Interviewer: What is the target, and where does the binder sit?

Designer: It is a methylated-DNA--[protein]-cysteine S-methyltransferase from Eubacteriales, a type of DNA repair protein. The site spans its N-terminus, a loop running into a helix, and a nearby stretch rich in positive charge. Everything I say about structures and binding is computed, not measured.

Interviewer: The target sequence is: MKKYEDKKVYYHTYNTLFGEMFFASIDEGLCMVSFMDGNIEKQFRWLKKYFREDNIIKKNTEKNIKAYRQLEEYFSGKRKDFDLNIHLLGTTFQKQVWNILGNIKFGKVWTYKAVAEELGDTNKCRAVGGAIGKNPISVIIPCHRVIGSNGKLTGFSAPDGILLKKRLLDLEKKHNL

The starting design, a 72-residue minibinder, is: MSVEYEIETDGNGTVYLRFRDADRPVTEPEDVLRLEVEDREEGQDMADHLEYLVSQGVTSLAELFEKLEAEL

The predicted pose of the binder on its target:
Amino acid sequence: MKKYEDKKVYYHTYNTLFGEMFFASIDEGLCMVSFMDGNIEKQFRWLKKYFREDNIIKKNTEKNIKAYRQLEEYFSGKRKDFDLNIHLLGTTFQKQVWNILGNIKFGKVWTYKAVAEELGDTNKCRAVGGAIGKNPISVIIPCHRVIGSNGKLTGFSAPDGILLKKRLLDLEKKHNL
Amino acid sequence: MSVEYEIETDGNGTVYLRFRDADRPVTEPEDVLRLEVEDREEGQDMADHLEYLVSQGVTSLAELFEKLEAEL
């Protein structure tokens, strides 16, 4: 993965209605939003792929606060869409998958096959599933809206994974007008 | 084109994505390419991208290697 030599990334954590979450941003935008599992070691390991350790700085920035506030509105059912600048870090394939996820509207679900079809390659559901599971910007890029062709909830990479995915889908079902 | 890949660790602990054209026999060194990666997780990320490139019509191992290298 390409690493930045000089770019700083700023992170902070916030308690939300759905649990403690980690937020990280650079000048270009938000690059990571993640549910936490007791500590930030996983989030730091991910950031170290792209940033020098000395440039990973704990700081309460406007970008992180804005993302936190919009997520709190979403968790309380008062927001369906996000107005945030995001900056995706990953392979070109991963970014294409994550961009496609952005087309899945609040309260709707797609199958992994439907996402693969949108990429033009129905034979790569496993690779699509892998990319979805590595979504760096949880909820805002709606990986929770992708389900198995049989309706099963699979592949959510957060603490209490499938349960959290179900909670997010139930929230959206409740507030889908 | 079908691509076969494996993520390998050598005797020095260096991790590679090794890949080849599954439809062709291996008869020369250049028939199997190795891309150095940071760890097995990056190896799998590159393998997923490799398979995506094949699905988009890339049929040259050399071109696949160049495009994967550009991601690193």
């Amino acid at each position: 993965m390409k690493k930045y030599e000089d770019k700083k990334v700023y992170y902070h954590t916030y308690n939300t209605l759905f649990g403690e979450m980690f937020f990280a941003s650079i000048d270009e935008g938000l690059c990571m939003v993640s549910f936490m599992d007791g500590n930030i070691e996983k989030q730091f390991r991910w950031l170290k792929k792209y940033f020098r350790e000395d440039n990973i700085i704990k700081k309460n920035t406007e970008k992180n606060i804005k993302a936190y506030r919009q997520l709190e509105e979403y968790f309380s059912g008062k927001r369906k869409d996000f107005d945030l600048n995001i900056h995706l870090l990953g392979t070109t394939f991963q970014k294409q998958v994550w961009n496609i996820l952005g087309n899945i509207k609040f309260g709707k679900v797609w199958t992994y096959k439907a996402v693969a079809e949108e990429l033009g390659d129905t034979n790569k559901c496993r690779a699509v599933g892998g990319a979805i599971g590595k979504n760096p910007i949880s909820v805002i890029i709606p990986c929770h809206r992708v389900i198995g062709s049989n309706g099963k909830l699979t592949g959510f990479s957060a603490p209490d994974g499938i349960l959290l995915k179900k909670r997010l889908l139930d929230l959206e079902k409740k507030h889908n007008l | 084109m079908s691509v076969e890949y494996e993520i390998e660790t050598d005797g020095n602990g260096t991790v590679y994505l090794r890949f080849r054209d599954a439809d062709r026999p291996v008869t020369e060194p250049e028939d199997v390419l190795r891309l150095e990666v940071e760890d097995r997780e990056e190896g799998q990320d590159m393998a997923d991208h490799l398979e995506y490139l094949v699905s988009q019509g890339v049929t040259s191992l050399a071109e696949l290697f160049e495009k994967l290298e550009a991601e690193l």

Each candidate is compared with the reference, the best design so far. What does L72W do at the binder's tail?

Designer: Leu72 makes a backbone-to-backbone hydrogen bond with the target's Lys2. With tryptophan, computed binding goes down, and the binder has no reliable placement. A backbone bond needs no particular side chain, so the bulky ring may simply be hard to accommodate.

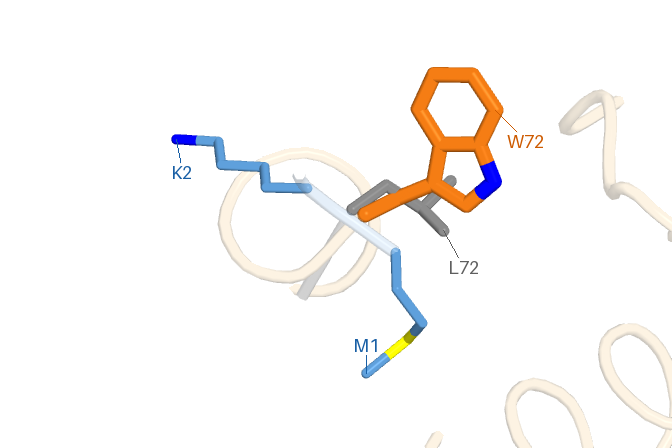
L72W beside the target's Met1 and Lys2, with the old side chain gray, the new one orange and target residues blue. In every panel, a dashed line is a polar contact in that particular model; only those that persist from model to model count as bonds in the text.

Interviewer: What about D45S, in the binder's first helix?

Designer: Asp45 lies against the target's Met1, hydrogen-bonds to Gln94 and forms a salt bridge with Lys134. Computed binding goes down here too, with no dependable pose. Serine is shorter and uncharged, so losing the salt bridge is a plausible cause.

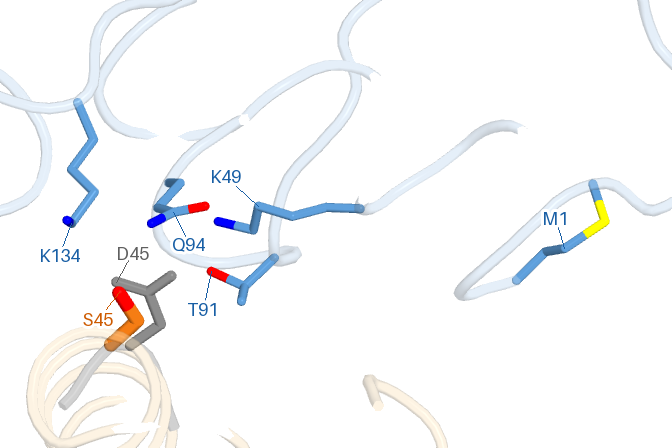
D45S with the target's Met1, Lys49, Thr91, Gln94 and Lys134.

Interviewer: And D48L, one turn along?

Designer: Asp48 rests against the target's Phe93 and Ala127. The edit sends computed binding down and leaves the pose uncertain. Those neighbors might seem to suit leucine, but the target's Arg126 is also close and may favor an acid.

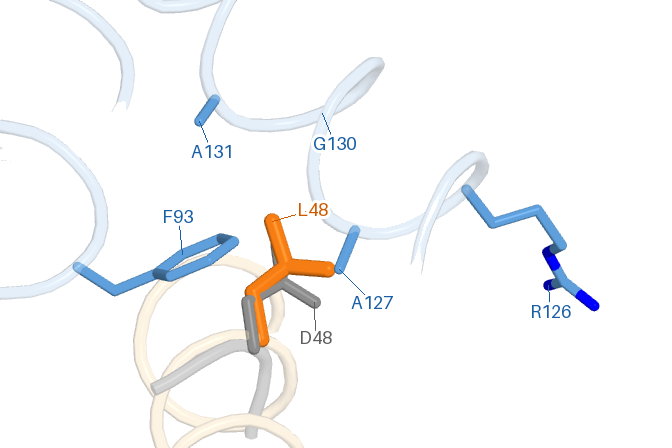
D48L with the target's Phe93, Arg126, Ala127 and Ala131.

Interviewer: What happens with E30S and H49E together?

Designer: Glu30, in a binder loop, has no lasting target contact, while His49, in the first helix, leans on the target's Thr92 and Phe93. Computed binding goes up sharply, and this candidate becomes the reference, carrying both edits forward.

Glu49 hydrogen-bonds to the target's Thr91 and Thr92 and to the backbone of Thr92 and Phe93. A carboxylate is well suited to accepting bonds from hydroxyls and backbone amides. Ser30 stays off the interface, so Glu49 is the likelier cause, though it isn't isolated. Elsewhere, the binder's Glu41 meets Lys134 and its Glu51 pairs with Lys124, while Asp45 loses its bond to Gln94, and Glu42 and Met46 lose contacts with the target's Met1.

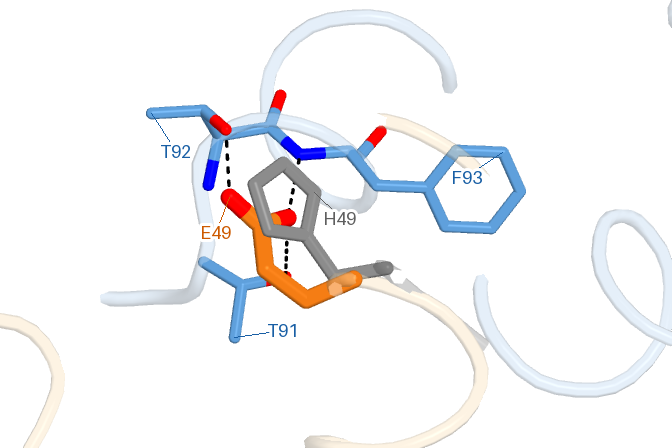
H49E with the target's Thr91, Thr92 and Phe93.

Interviewer: How about Y52S with E71Y?

Designer: In the reference, Tyr52 of the first helix covers the target's Thr92 and Phe93, and Glu71 of the second touches Thr91. There is a steep drop in computed binding, and no trustworthy pose emerges. Serine probably leaves the ring's surface uncovered, though the larger Tyr71 could also interfere.

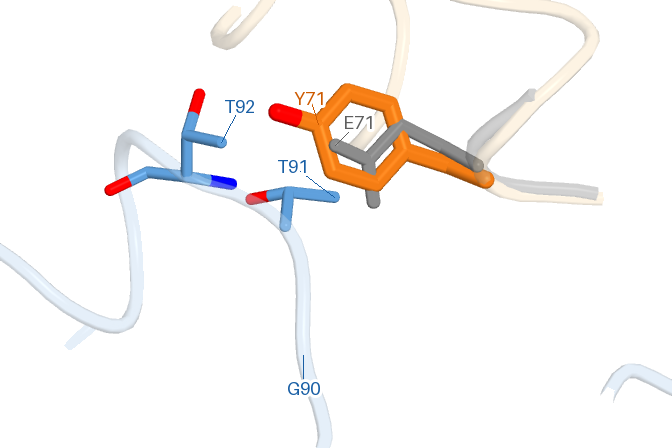
E71Y, overlaid on the earlier design's pose, with the target's Gly90, Thr91 and Thr92.

Interviewer: What if D45N is combined with Y52R?

Designer: Asp45 holds its salt bridge to the target's Lys134, and Tyr52 sits on Thr92 and Phe93. Computed binding goes far down, and the binder's position is unresolved. Asparagine removes a negative charge, while arginine replaces a ring and brings positive charge toward an already basic site. Either could be responsible.

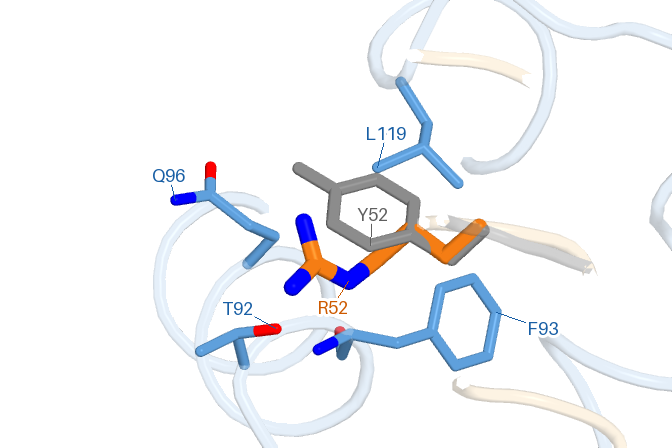
Y52R, overlaid on the earlier design's pose, with the target's Thr92, Phe93, Gln96 and Leu119.

Interviewer: And D48I with E51Q?

Designer: Asp48 now pairs with the target's Arg126 as well as touching Phe93 and Ala127, and Glu51 pairs with Lys124. Computed binding goes down heavily. Ile48 keeps the nonpolar contacts, but Gln51 only grazes Lys124, and both salt bridges disappear. That loss seems to outweigh new hydrogen bonds from the binder's Tyr52 to Gln96 and from Glu71 to Thr92's backbone.

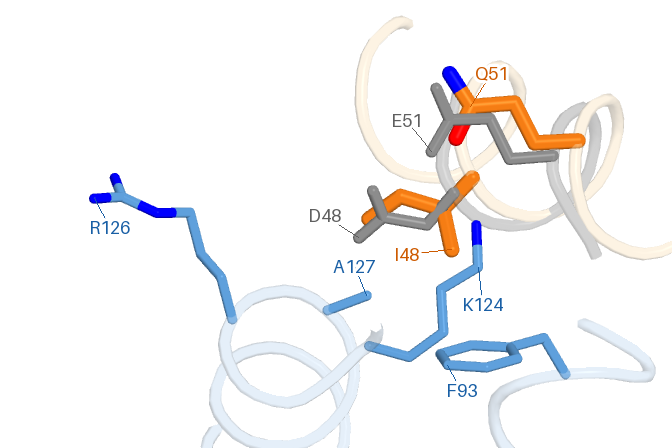
D48I and E51Q with the target's Phe93, Lys124, Arg126 and Ala127.

Interviewer: What comes of E42K and E49A?

Designer: Glu42, in the first helix, just brushes the target's Lys49, while the binder's Glu49 bonds along Thr91 to Phe93. The pair takes computed binding down a long way, with no settled pose. Alanine's side chain cannot hydrogen-bond, and Lys42 may be repelled by the target's lysine. Their shares can't be separated.

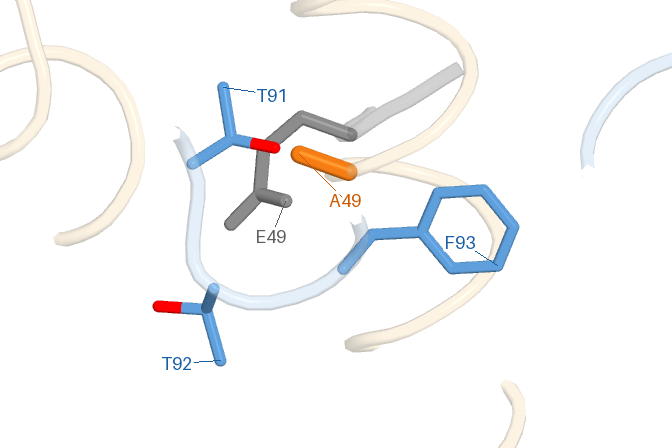
E49A with the target's Thr91, Thr92 and Phe93.

Interviewer: What about E49T with Y52W?

Designer: Glu49 supplies those same bonds, and Tyr52 lies over the target's Thr92 and Phe93. Computed binding is essentially unchanged, so the reference stays.

Thr49 bonds to Thr91 and touches Phe93 but lacks the backbone bonds, while Trp52 extends the ring's contact to Gln96. The binder's Glu42 and Glu71 gain bonds to the target's backbone, and Glu51 loses its salt bridge. Gains and losses may cancel.

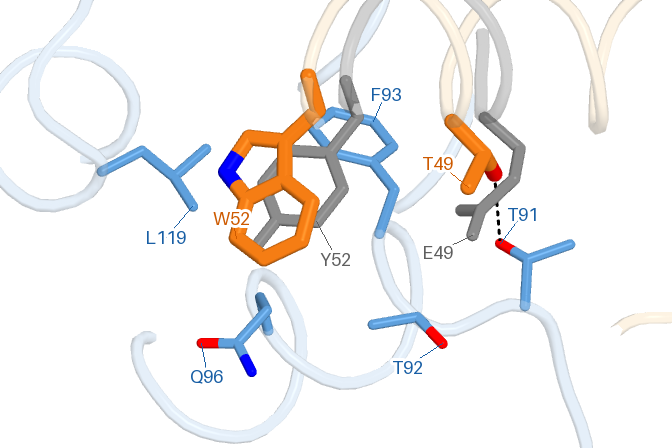
Y52W and E49T with the target's Thr91, Thr92, Phe93, Gln96 and Leu119.

Interviewer: And D45V by itself?

Designer: Asp45 both lies against the target's Lys134 and pairs with its charge. With valine, computed binding goes down sharply. Val45 still touches the lysine, but the salt bridge is gone, and the binder's Glu71 slips off Thr91. Taken with the serine and asparagine candidates, this suggests that the charge matters here and contact alone is insufficient.

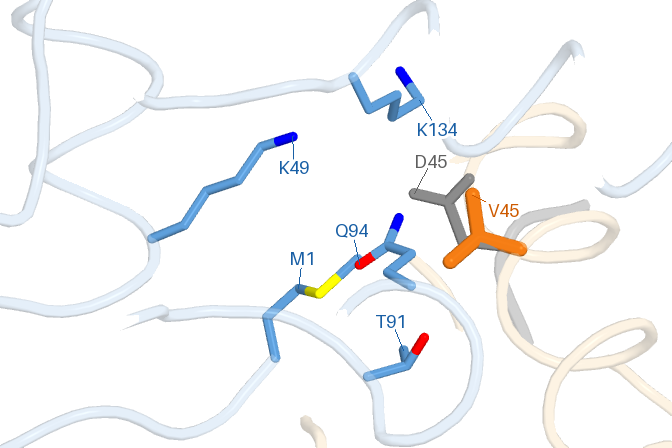
D45V with the target's Met1, Lys49, Thr91, Gln94 and Lys134.

Interviewer: What does E71L do?

Designer: Glu71 touches the target's Thr91 and has no charged partner there. Computed binding goes up, and Leu71 joins the reference.

It keeps the Thr91 contact, and its backbone hydrogen-bonds to that of the target's Lys2. The binder's Glu42 also regains its bond to Met1's backbone, and Tyr52 reaches Gln96. Leucine may sit more comfortably against threonine's methyl group than an unpaired acid does.

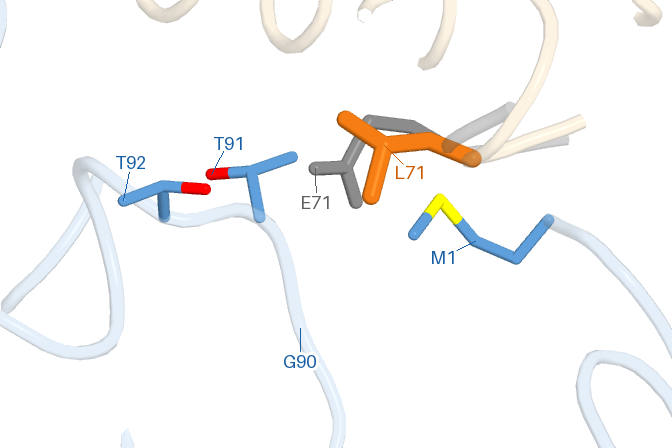
E71L with the target's Met1, Gly90, Thr91 and Thr92.

Interviewer: How do D48M and E49I fare together?

Designer: Asp48 contacts the target's Phe93, Ala127 and Arg126, and Glu49 bonds to Thr92 and the adjoining backbone. Down goes computed binding, by a wide margin, and no convincing pose remains. Neither nonpolar side chain can replace a salt bridge or those hydrogen bonds, which probably explains it.

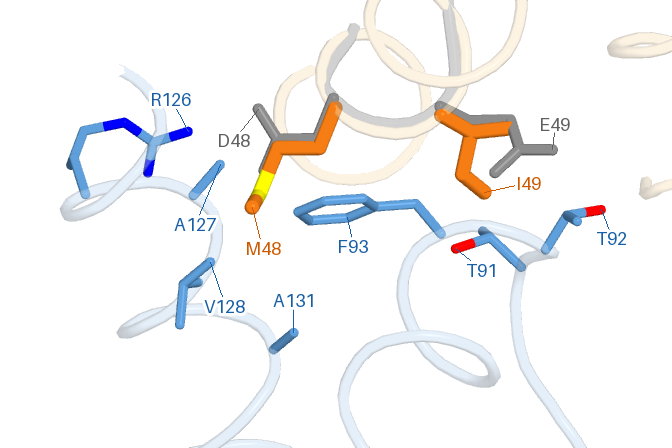
E49I and D48M, overlaid on the earlier design's pose, with target residues including Thr91, Thr92, Phe93 and Arg126.

Interviewer: What about D48E with L72T?

Designer: Asp48 has its Arg126 salt bridge, while Leu72 now only skims the target's Met1 and Lys2. This candidate's computed binding goes down.

Glu48 still touches Phe93 and Ala127 but misses Arg126, and Thr72 is as peripheral as the leucine. The binder's Met46 gains contact with Met1, but Glu41 lets go of Lys134 and Asp45 no longer nestles against it. The longer acid may shift the helix, though it isn't tested alone.

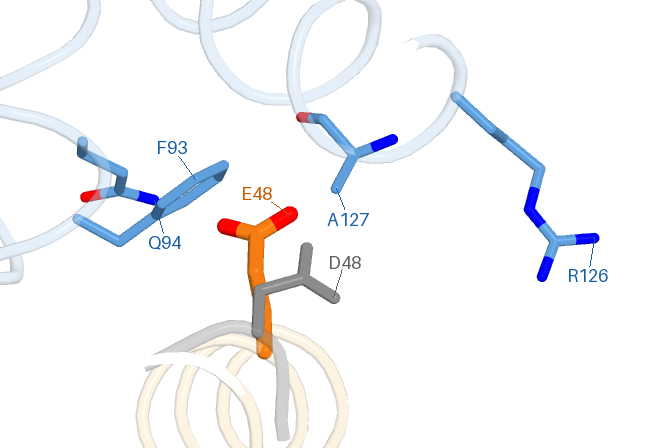
D48E with the target's Phe93, Gln94, Arg126 and Ala127.

Interviewer: And E41D with E69K?

Designer: Glu41, in the first helix, rests on the target's Lys134 and forms a salt bridge with it. Glu69, in the second, has no persistent target contact. Computed binding goes up, and both edits enter the reference.

Asp41 keeps the salt bridge with less side-chain contact, and Lys69 stays clear of the target. The contacts don't explain the gain, and neither edit can take the credit alone.

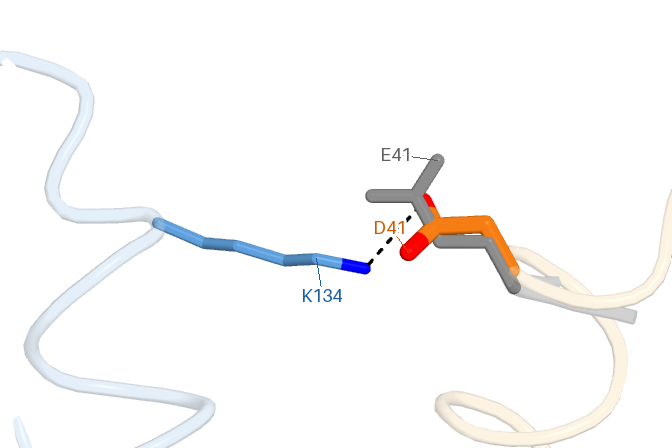
E41D with the target's Lys134.

Interviewer: What if D48E is paired with E51D?

Designer: Asp48 pairs with the target's Arg126 and touches Phe93 and Ala127, while Glu51 pairs with Lys124. Exchanging the acids brings computed binding down. Glu48 retains only Ala127, and Asp51 scarcely reaches Lys124. The total charge is the same, so its placement seems to matter.

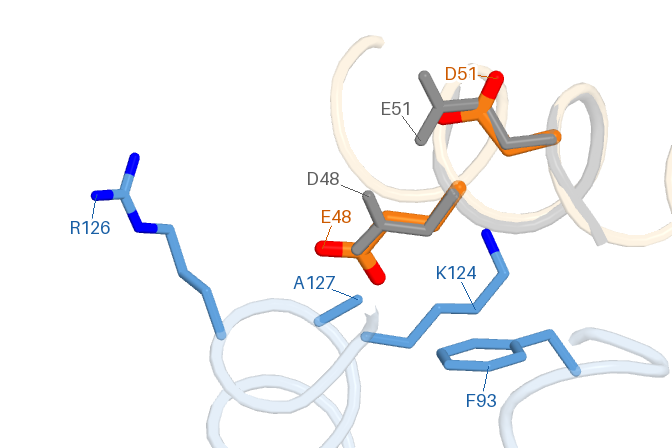
D48E and E51D with the target's Phe93, Lys124, Arg126 and Ala127.

Interviewer: And M46Y with E51D?

Designer: Met46, in the first helix, makes only glancing contact with the target's Met1 and Thr91, and Glu51 pairs with Lys124. Computed binding goes down.

Tyr46 settles against Thr91, and this time Asp51 keeps the salt bridge, so the shorter acid can reach. However, the binder's Leu71 loses its backbone bond to Lys2. The ring may disturb that corner, but Asp51 could also contribute.

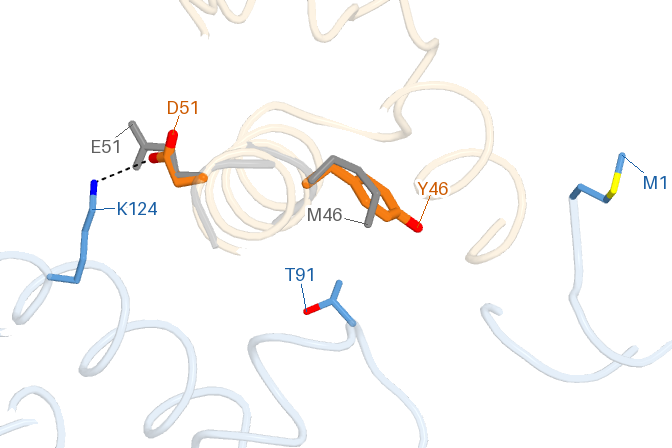
M46Y and E51D with the target's Met1, Thr91 and Lys124.

Interviewer: Which design comes out best overall?

Designer: The one carrying E30S, E41D, H49E, E69K and E71L. Its computed binding is far above the starting design's, and its interface is predicted with confidence.

Its sequence is: MSVEYEIETDGNGTVYLRFRDADRPVTEPSDVLRLEVEDRDEGQDMADELEYLVSQGVTSLAELFEKLKALL

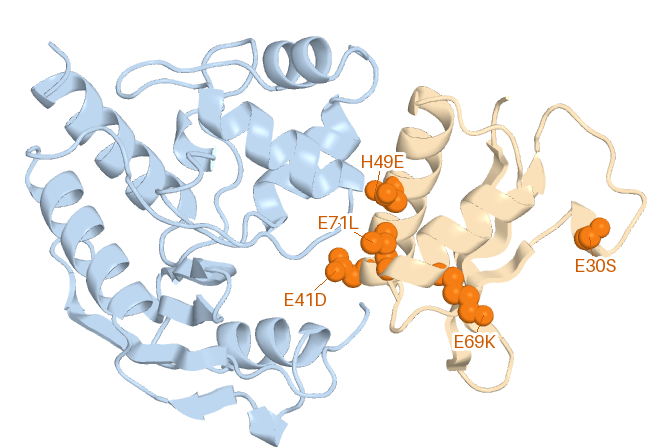
The final complex, with the target pale blue, the binder pale orange and side chains that differ from the start as orange spheres.

Interviewer: So what does this target want from a binder?

Designer: The predictions favor a helix whose acids meet the target's basic residues: Asp41 and Asp45 at Lys134, Asp48 at Arg126, and Glu51 at Lys124. The evidence is most direct at binder positions 45 and 48, where single edits removing the acid lower computed binding.

Binder position 49 favors a hydrogen-bonding side chain facing the target's Thr91 to Phe93, with glutamate preferred and threonine tolerated alongside Trp52. Position 52 appears to want an aromatic ring over Thr92, Phe93 and Gln96. Leucine suits position 71, against Thr91, and backbone bonds from the target's N-terminus to Glu42 and Leu71 complete the interface.

The predictions argue against neutral side chains at binder position 45 and tryptophan at 72. They also disfavor nonpolar residues at 48 and, from combined edits only, a longer acid at 48, nonpolar residues at 49 and loss of the ring at 52.